Client: The target is a stress responsive alpha/beta barrel protein from Prolixibacter, possibly a single domain of it.

Target sequence: MINHTVLFKMKDFDSSSAKKEAIEKLTAALLNLKNEISELKHIEVNQHYTLDAPSFDICLVTHFENIDDLDVYRVHPEHLKVIDLVKELTTERAAVDFNF

Starting nanobody, numbered sequentially along the chain: QVQLVESGGGSVQAGGSLRLSCAASGQTSSIYIMGWFRQAPGKEREGVAALIPRIGGTYYADSVKGRFTVSLDNAKNTVYLQMNSLKPEDTALYYCAATTSYSAFFIFDSEFSYWGQGTQVTVSA

Consultant: All structures and binding effects discussed here are computed, not measured.

Client: What does I52N+S103F do?

Consultant: It is predicted to be deleterious, and no reliable complex emerges. The binder's Ile52, in CDR2, only grazes target Val75, but Ser103, in CDR3, hydrogen-bonds to the target's Arg93 and Asp97 and rests against Ala95. Phenylalanine adds bulk and removes the hydroxyl, which may explain the result. The starting design stays.

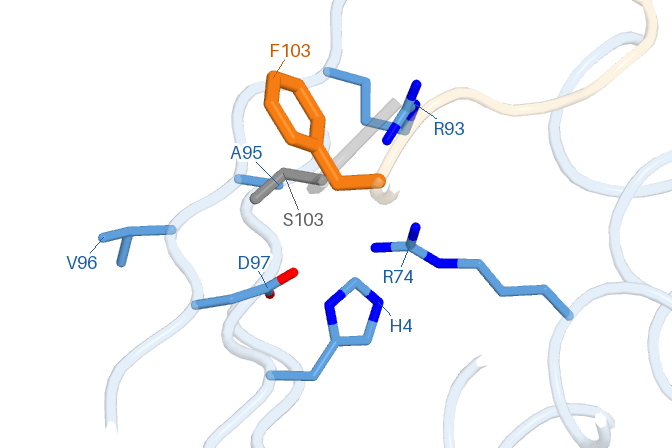
S103F is shown near target Arg93, Ala95 and Asp97, with the old side chain gray, the new one orange and target residues blue. In every panel, a dashed line is a polar contact in that particular model; the discussion ignores those that don't recur across predictions.

Client: And A104D+F106Y, both in CDR3?

Consultant: That variant is predicted to be neutral, so it is not kept. Asp104 trades alanine's backbone hydrogen bond to target Arg74 for a salt bridge, and also hydrogen-bonds to target His4. Tyr106 leaves the target's Leu80 for Arg74 and Ile83. However, the binder's Tyr102 and Ser103 lose backbone hydrogen bonds, perhaps cancelling the gains.

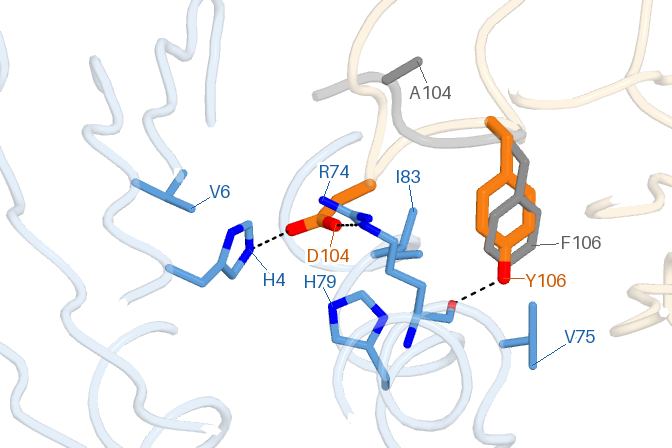
A104D+F106Y is shown near target His4, Arg74 and Ile83, with the old binder laid onto the new pose.

Client: How does S103G+F108L fare?

Consultant: It is less likely to bind, by the model, which cannot place it with confidence. Glycine removes Ser103's hydroxyl and loosens the loop, while leucine replaces a CDR3 ring lying against target Val86 and Arg93. Either could be responsible.

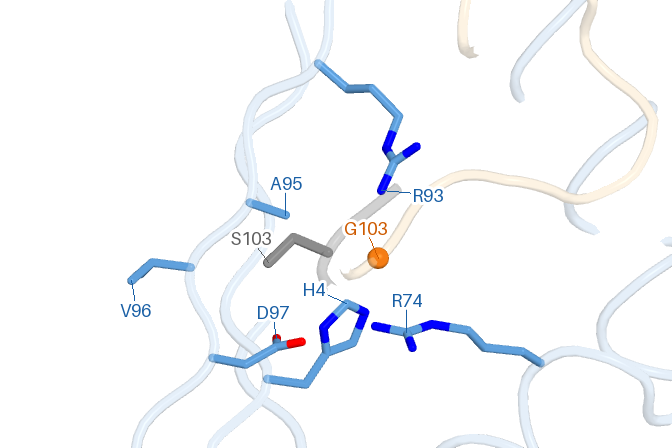
S103G is shown with target Arg93, Ala95 and Asp97.

Client: What about R54K+F106G?

Consultant: A predicted loss, with the binding mode left uncertain. The binder's Arg54, in CDR2, forms salt bridges with Asp68 and Asp71 on a target helix. Lysine keeps the charge but may bridge them less well, and glycine removes Phe106's packing against target Leu80.

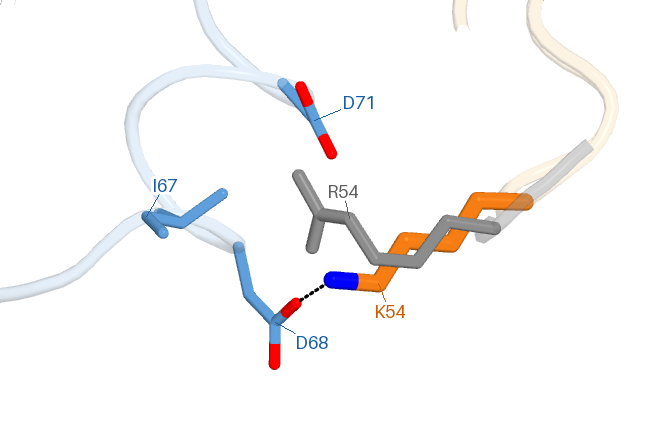
R54K is shown beside target Ile67, Asp68 and Asp71.

Client: And S103R+F106Y?

Consultant: This pair is expected to reduce affinity, and yields no dependable pose. Tyr106 appeared in the neutral variant, so suspicion falls on Arg103. Larger, smaller and charged replacements have all accompanied losses, suggesting that serine's compact hydroxyl suits these target strands, though it was never changed alone.

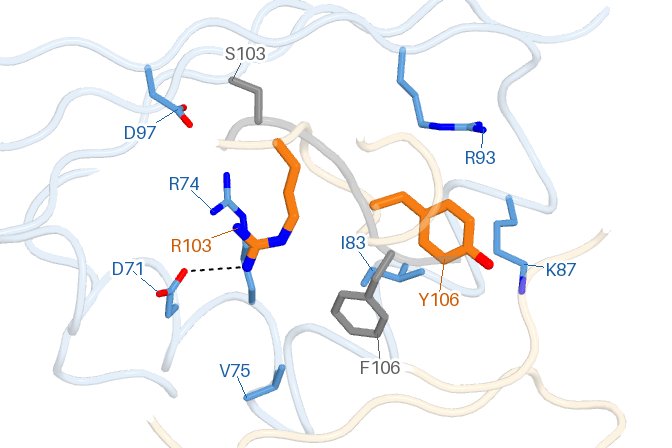
S103R+F106Y is shown with target Arg74, Ile83, Arg93 and Asp97.

Client: What happens with F105M+I107N, in CDR3?

Consultant: It is predicted to be beneficial. Like phenylalanine, Met105 packs against the target's Ile83 and Arg93, but it exchanges His79 for Val86; its flexible chain may fit better between helix and strand. Asn107 gives up isoleucine's contact with target Lys87, stays against Ile83 and adds a hydrogen bond to that residue's backbone. Either may deserve the credit, and both carry forward in the best design so far.

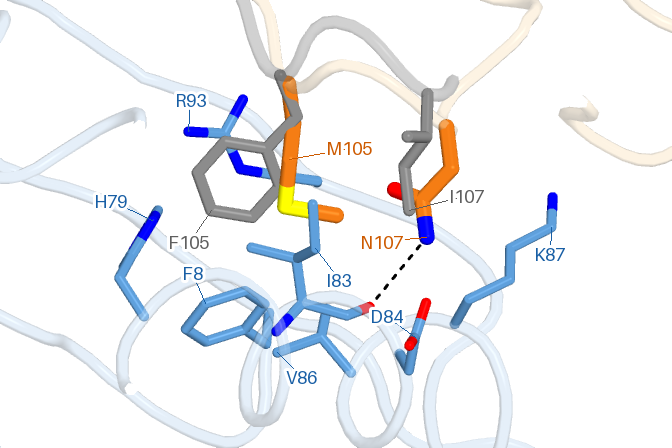
F105M+I107N is shown among target His79, Ile83, Val86, Lys87 and Arg93.

Client: Building on that, what does F108S+E111K do?

Consultant: It brings a large predicted loss, with no credible docking. Phe108 now lies across the target's Val86, Lys87, Glu92 and Arg93, a surface serine is too small to cover. Glu111, also in CDR3, forms a salt bridge with target Arg93, which lysine would probably repel.

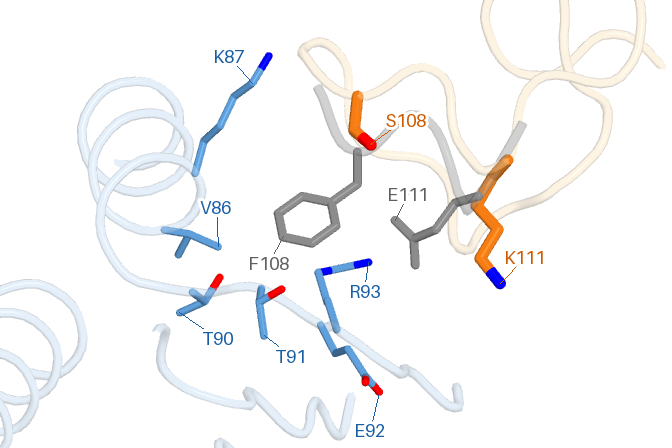
F108S+E111K is shown with target Val86, Lys87, Glu92 and Arg93.

Client: And Y32N+E111V?

Consultant: This variant is far less likely to bind, by the model, and its position on the target is unresolved. The binder's Tyr32, in CDR1, hydrogen-bonds to target Asp71 and Arg74 and leans on the latter. Asparagine probably falls short of them, while Val111 cannot form a salt bridge.

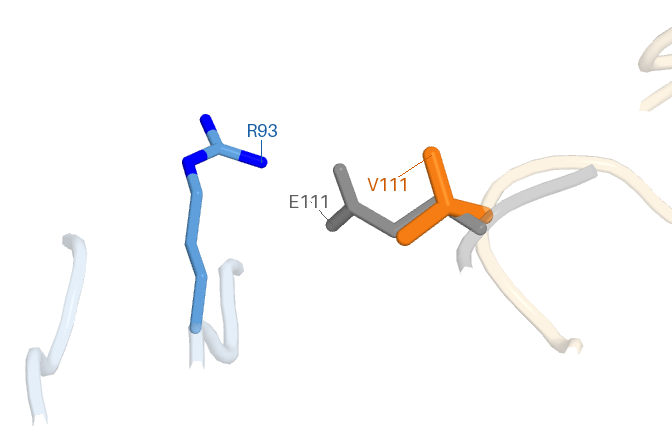
E111V is shown near target Arg93, with the variant laid onto the earlier design's pose.

Client: How about A104Q+E111S?

Consultant: It is expected to reduce affinity sharply, and no convincing complex forms. Ala104 bonds to target Arg74 through its backbone, which glutamine could also do if its bulk fits. Ser111 again removes the charge facing target Arg93, a feature shared with the previous two losses.

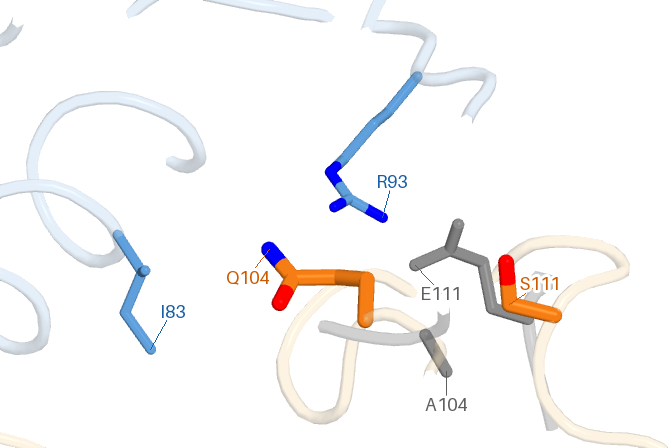
A104Q+E111S is shown near target Ile83 and Arg93, with the variant laid onto the earlier design's pose.

Client: What comes of Y32M+Y59W?

Consultant: A large predicted loss, without a trustworthy pose. The binder's Tyr59, in CDR2, packs against target Leu80 and Ile83 and hydrogen-bonds to Asp84. Both edits remove a tyrosine hydroxyl facing a target aspartate, and tryptophan may also crowd the helix.

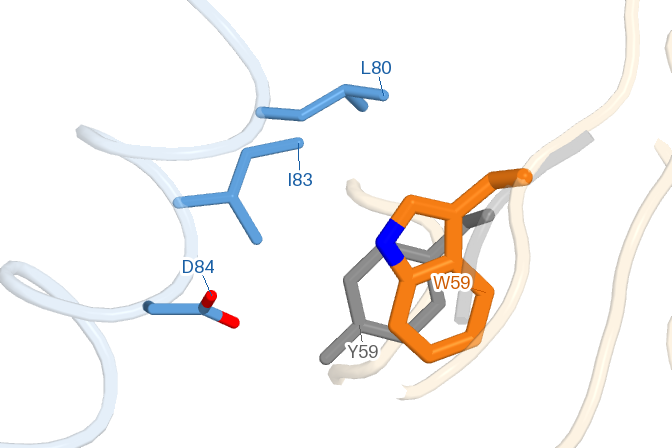
Y59W is shown beside target Leu80, Ile83 and Asp84.

Client: And G57L+F108L?

Consultant: It is predicted to be strongly deleterious, and the model settles on no binding mode. Gly57, in CDR2, only brushes target Val75, but leucine may restrict a backbone shape that glycine allows. Leu108 again lacks the flat ring that covers the target around Arg93.

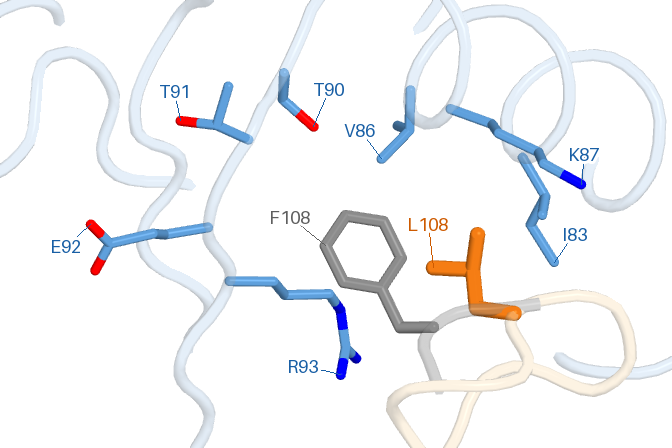
F108L is shown with target Val86, Lys87, Glu92 and Arg93.

Client: What is the prediction for Y32L+Y102W?

Consultant: Affinity is expected to fall steeply, and the placement is unreliable. Leucine cannot reproduce Tyr32's hydrogen bonds, and every replacement there has accompanied a large loss. Tyr102 bonds to target Arg74 through its backbone, which bulky tryptophan might displace.

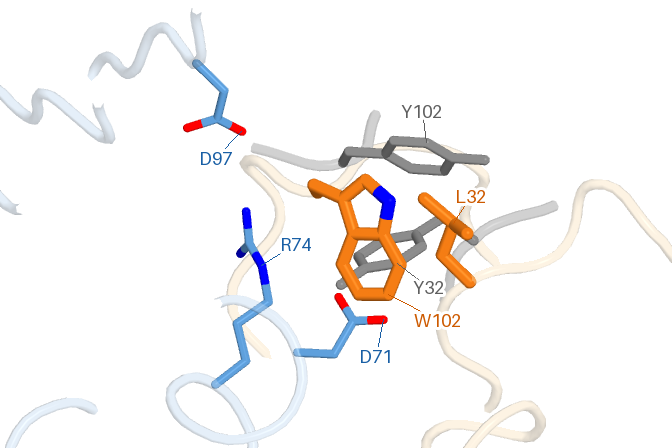
Y32L+Y102W is shown with target Asp71, Arg74 and Asp97.

Client: And I55Q+Y102E?

Consultant: This one is less likely to bind, by the model, although both positions keep their contacts: Gln55, in CDR2, against target Asp71, and Glu102's backbone with target Arg74. The binder's Arg54 loses its salt bridge to target Asp68. Extra negative charge near this acidic patch may also be unfavorable.

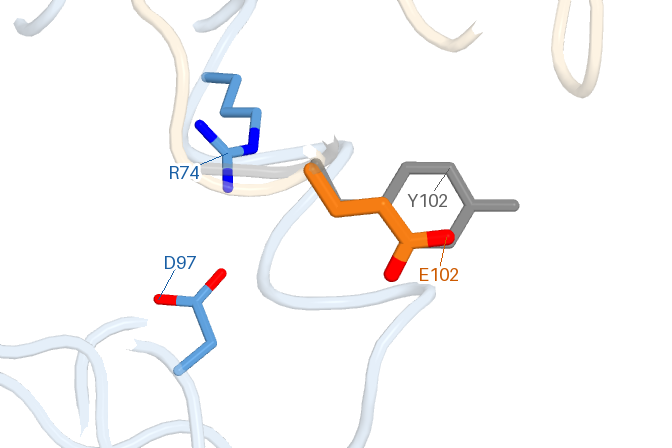
Y102E is shown near target Arg74 and Asp97.

Client: What does G57N+N107E give?

Consultant: A large predicted loss, with no well-defined complex. Glutamate is longer than Asn107 and, when charged, cannot donate a side-chain hydrogen bond to the backbone of target Ile83. Replacing Gly57 may contribute too.

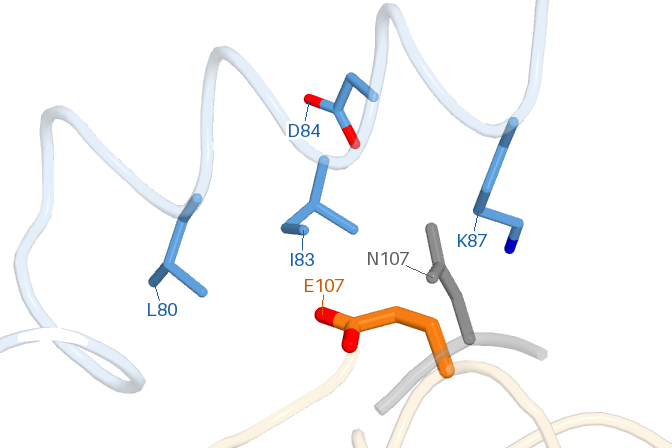
N107E is shown with target Ile83, Asp84 and Lys87.

Client: How does Y102R+F108Y compare?

Consultant: It is expected to enhance affinity. Arg102 keeps the backbone bond to target Arg74, packs against Ile67 and adds a salt bridge to Asp71, complementing the acidic patch. Tyr108 remains aromatic, shifts from target Val86 to Thr91, and gains hydrogen bonds to Thr90 and the backbone of Glu92. Their shares cannot be separated, and both join the best design so far.

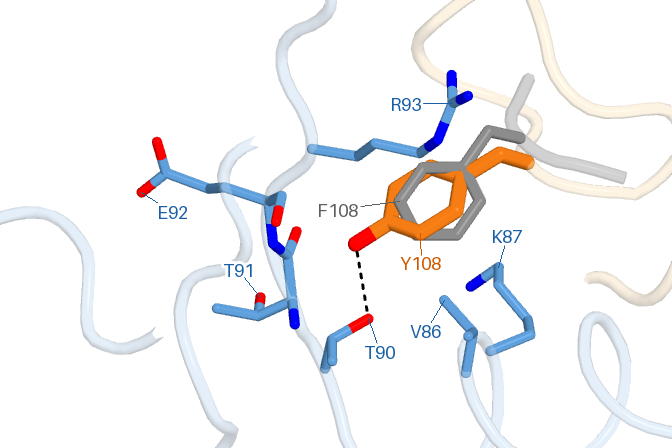
F108Y is shown with target Lys87, Thr90, Thr91, Glu92 and Arg93.

Client: And E111D+F112Y on top of those?

Consultant: A predicted gain, so both edits enter the best design so far. The shorter Asp111 keeps the salt bridge to target Arg93 but no longer packs against it. Position 112, in CDR3, makes no lasting target contact with either ring. The binder's Phe106 gains packing against target Arg74, hinting at a loop adjustment, but the contacts do not clearly explain the result.

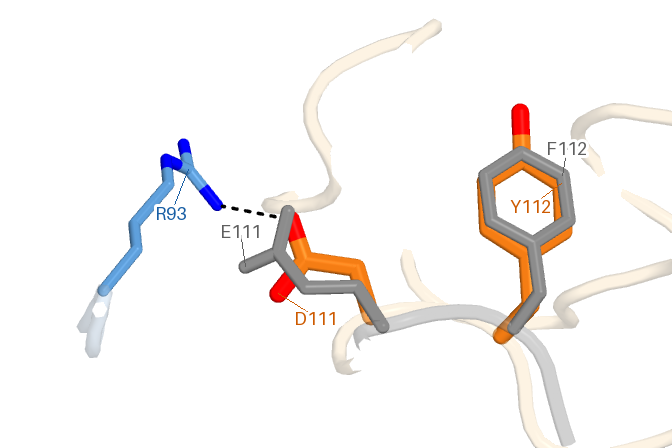
E111D+F112Y is shown with target Arg93.

Client: What about I52L+G57P?

Consultant: It is predicted to be deleterious, and is not kept. Leu52 still grazes target Val75 but no longer Arg74, and Pro57 loses glycine's faint touch on Val75. The binder's Thr58 now meets Val75, while Ile55 leaves target Asp71. Rigid proline may reshape CDR2, consistent with the other losses involving Gly57.

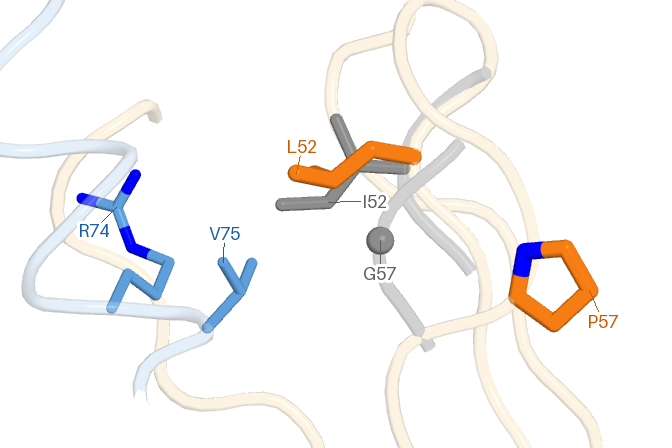
I52L+G57P is shown beside target Arg74 and Val75.

Client: Which design is best overall?

Consultant: The one carrying Y102R+F105M+I107N+F108Y+E111D+F112Y. It has a confidently modelled interface and is predicted to bind far better than the start.

Final sequence: QVQLVESGGGSVQAGGSLRLSCAASGQTSSIYIMGWFRQAPGKEREGVAALIPRIGGTYYADSVKGRFTVSLDNAKNTVYLQMNSLKPEDTALYYCAATTSRSAMFNYDSDYSYWGQGTQVTVSA

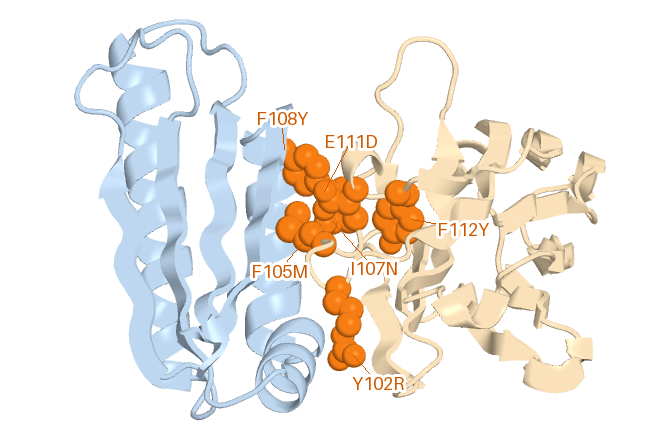
The final complex is shown with the target pale blue, the binder pale orange and side chains differing from the start as orange spheres.

Client: What does this target want from a binder?

Consultant: At the target's Asp68, Asp71 and Arg74, the predictions favor arginines at binder positions 54 and 102 for salt bridges, and tyrosine at 32 for hydrogen bonds. Around target Ile83, they favor hydrophobic packing from Met105 and Phe106, with Asn107 bonding to the backbone and Tyr59 to target Asp84. Along the target's strands, they favor a small hydroxyl at binder position 103, tyrosine at 108, and an acid at 111 facing target Arg93.

They argue against removing that acid, losing the rings at binder positions 32 and 108, replacing Ser103 or Gly57, and placing glutamate at 102 or 107. Since all edits came in pairs, each single-position preference remains an inference.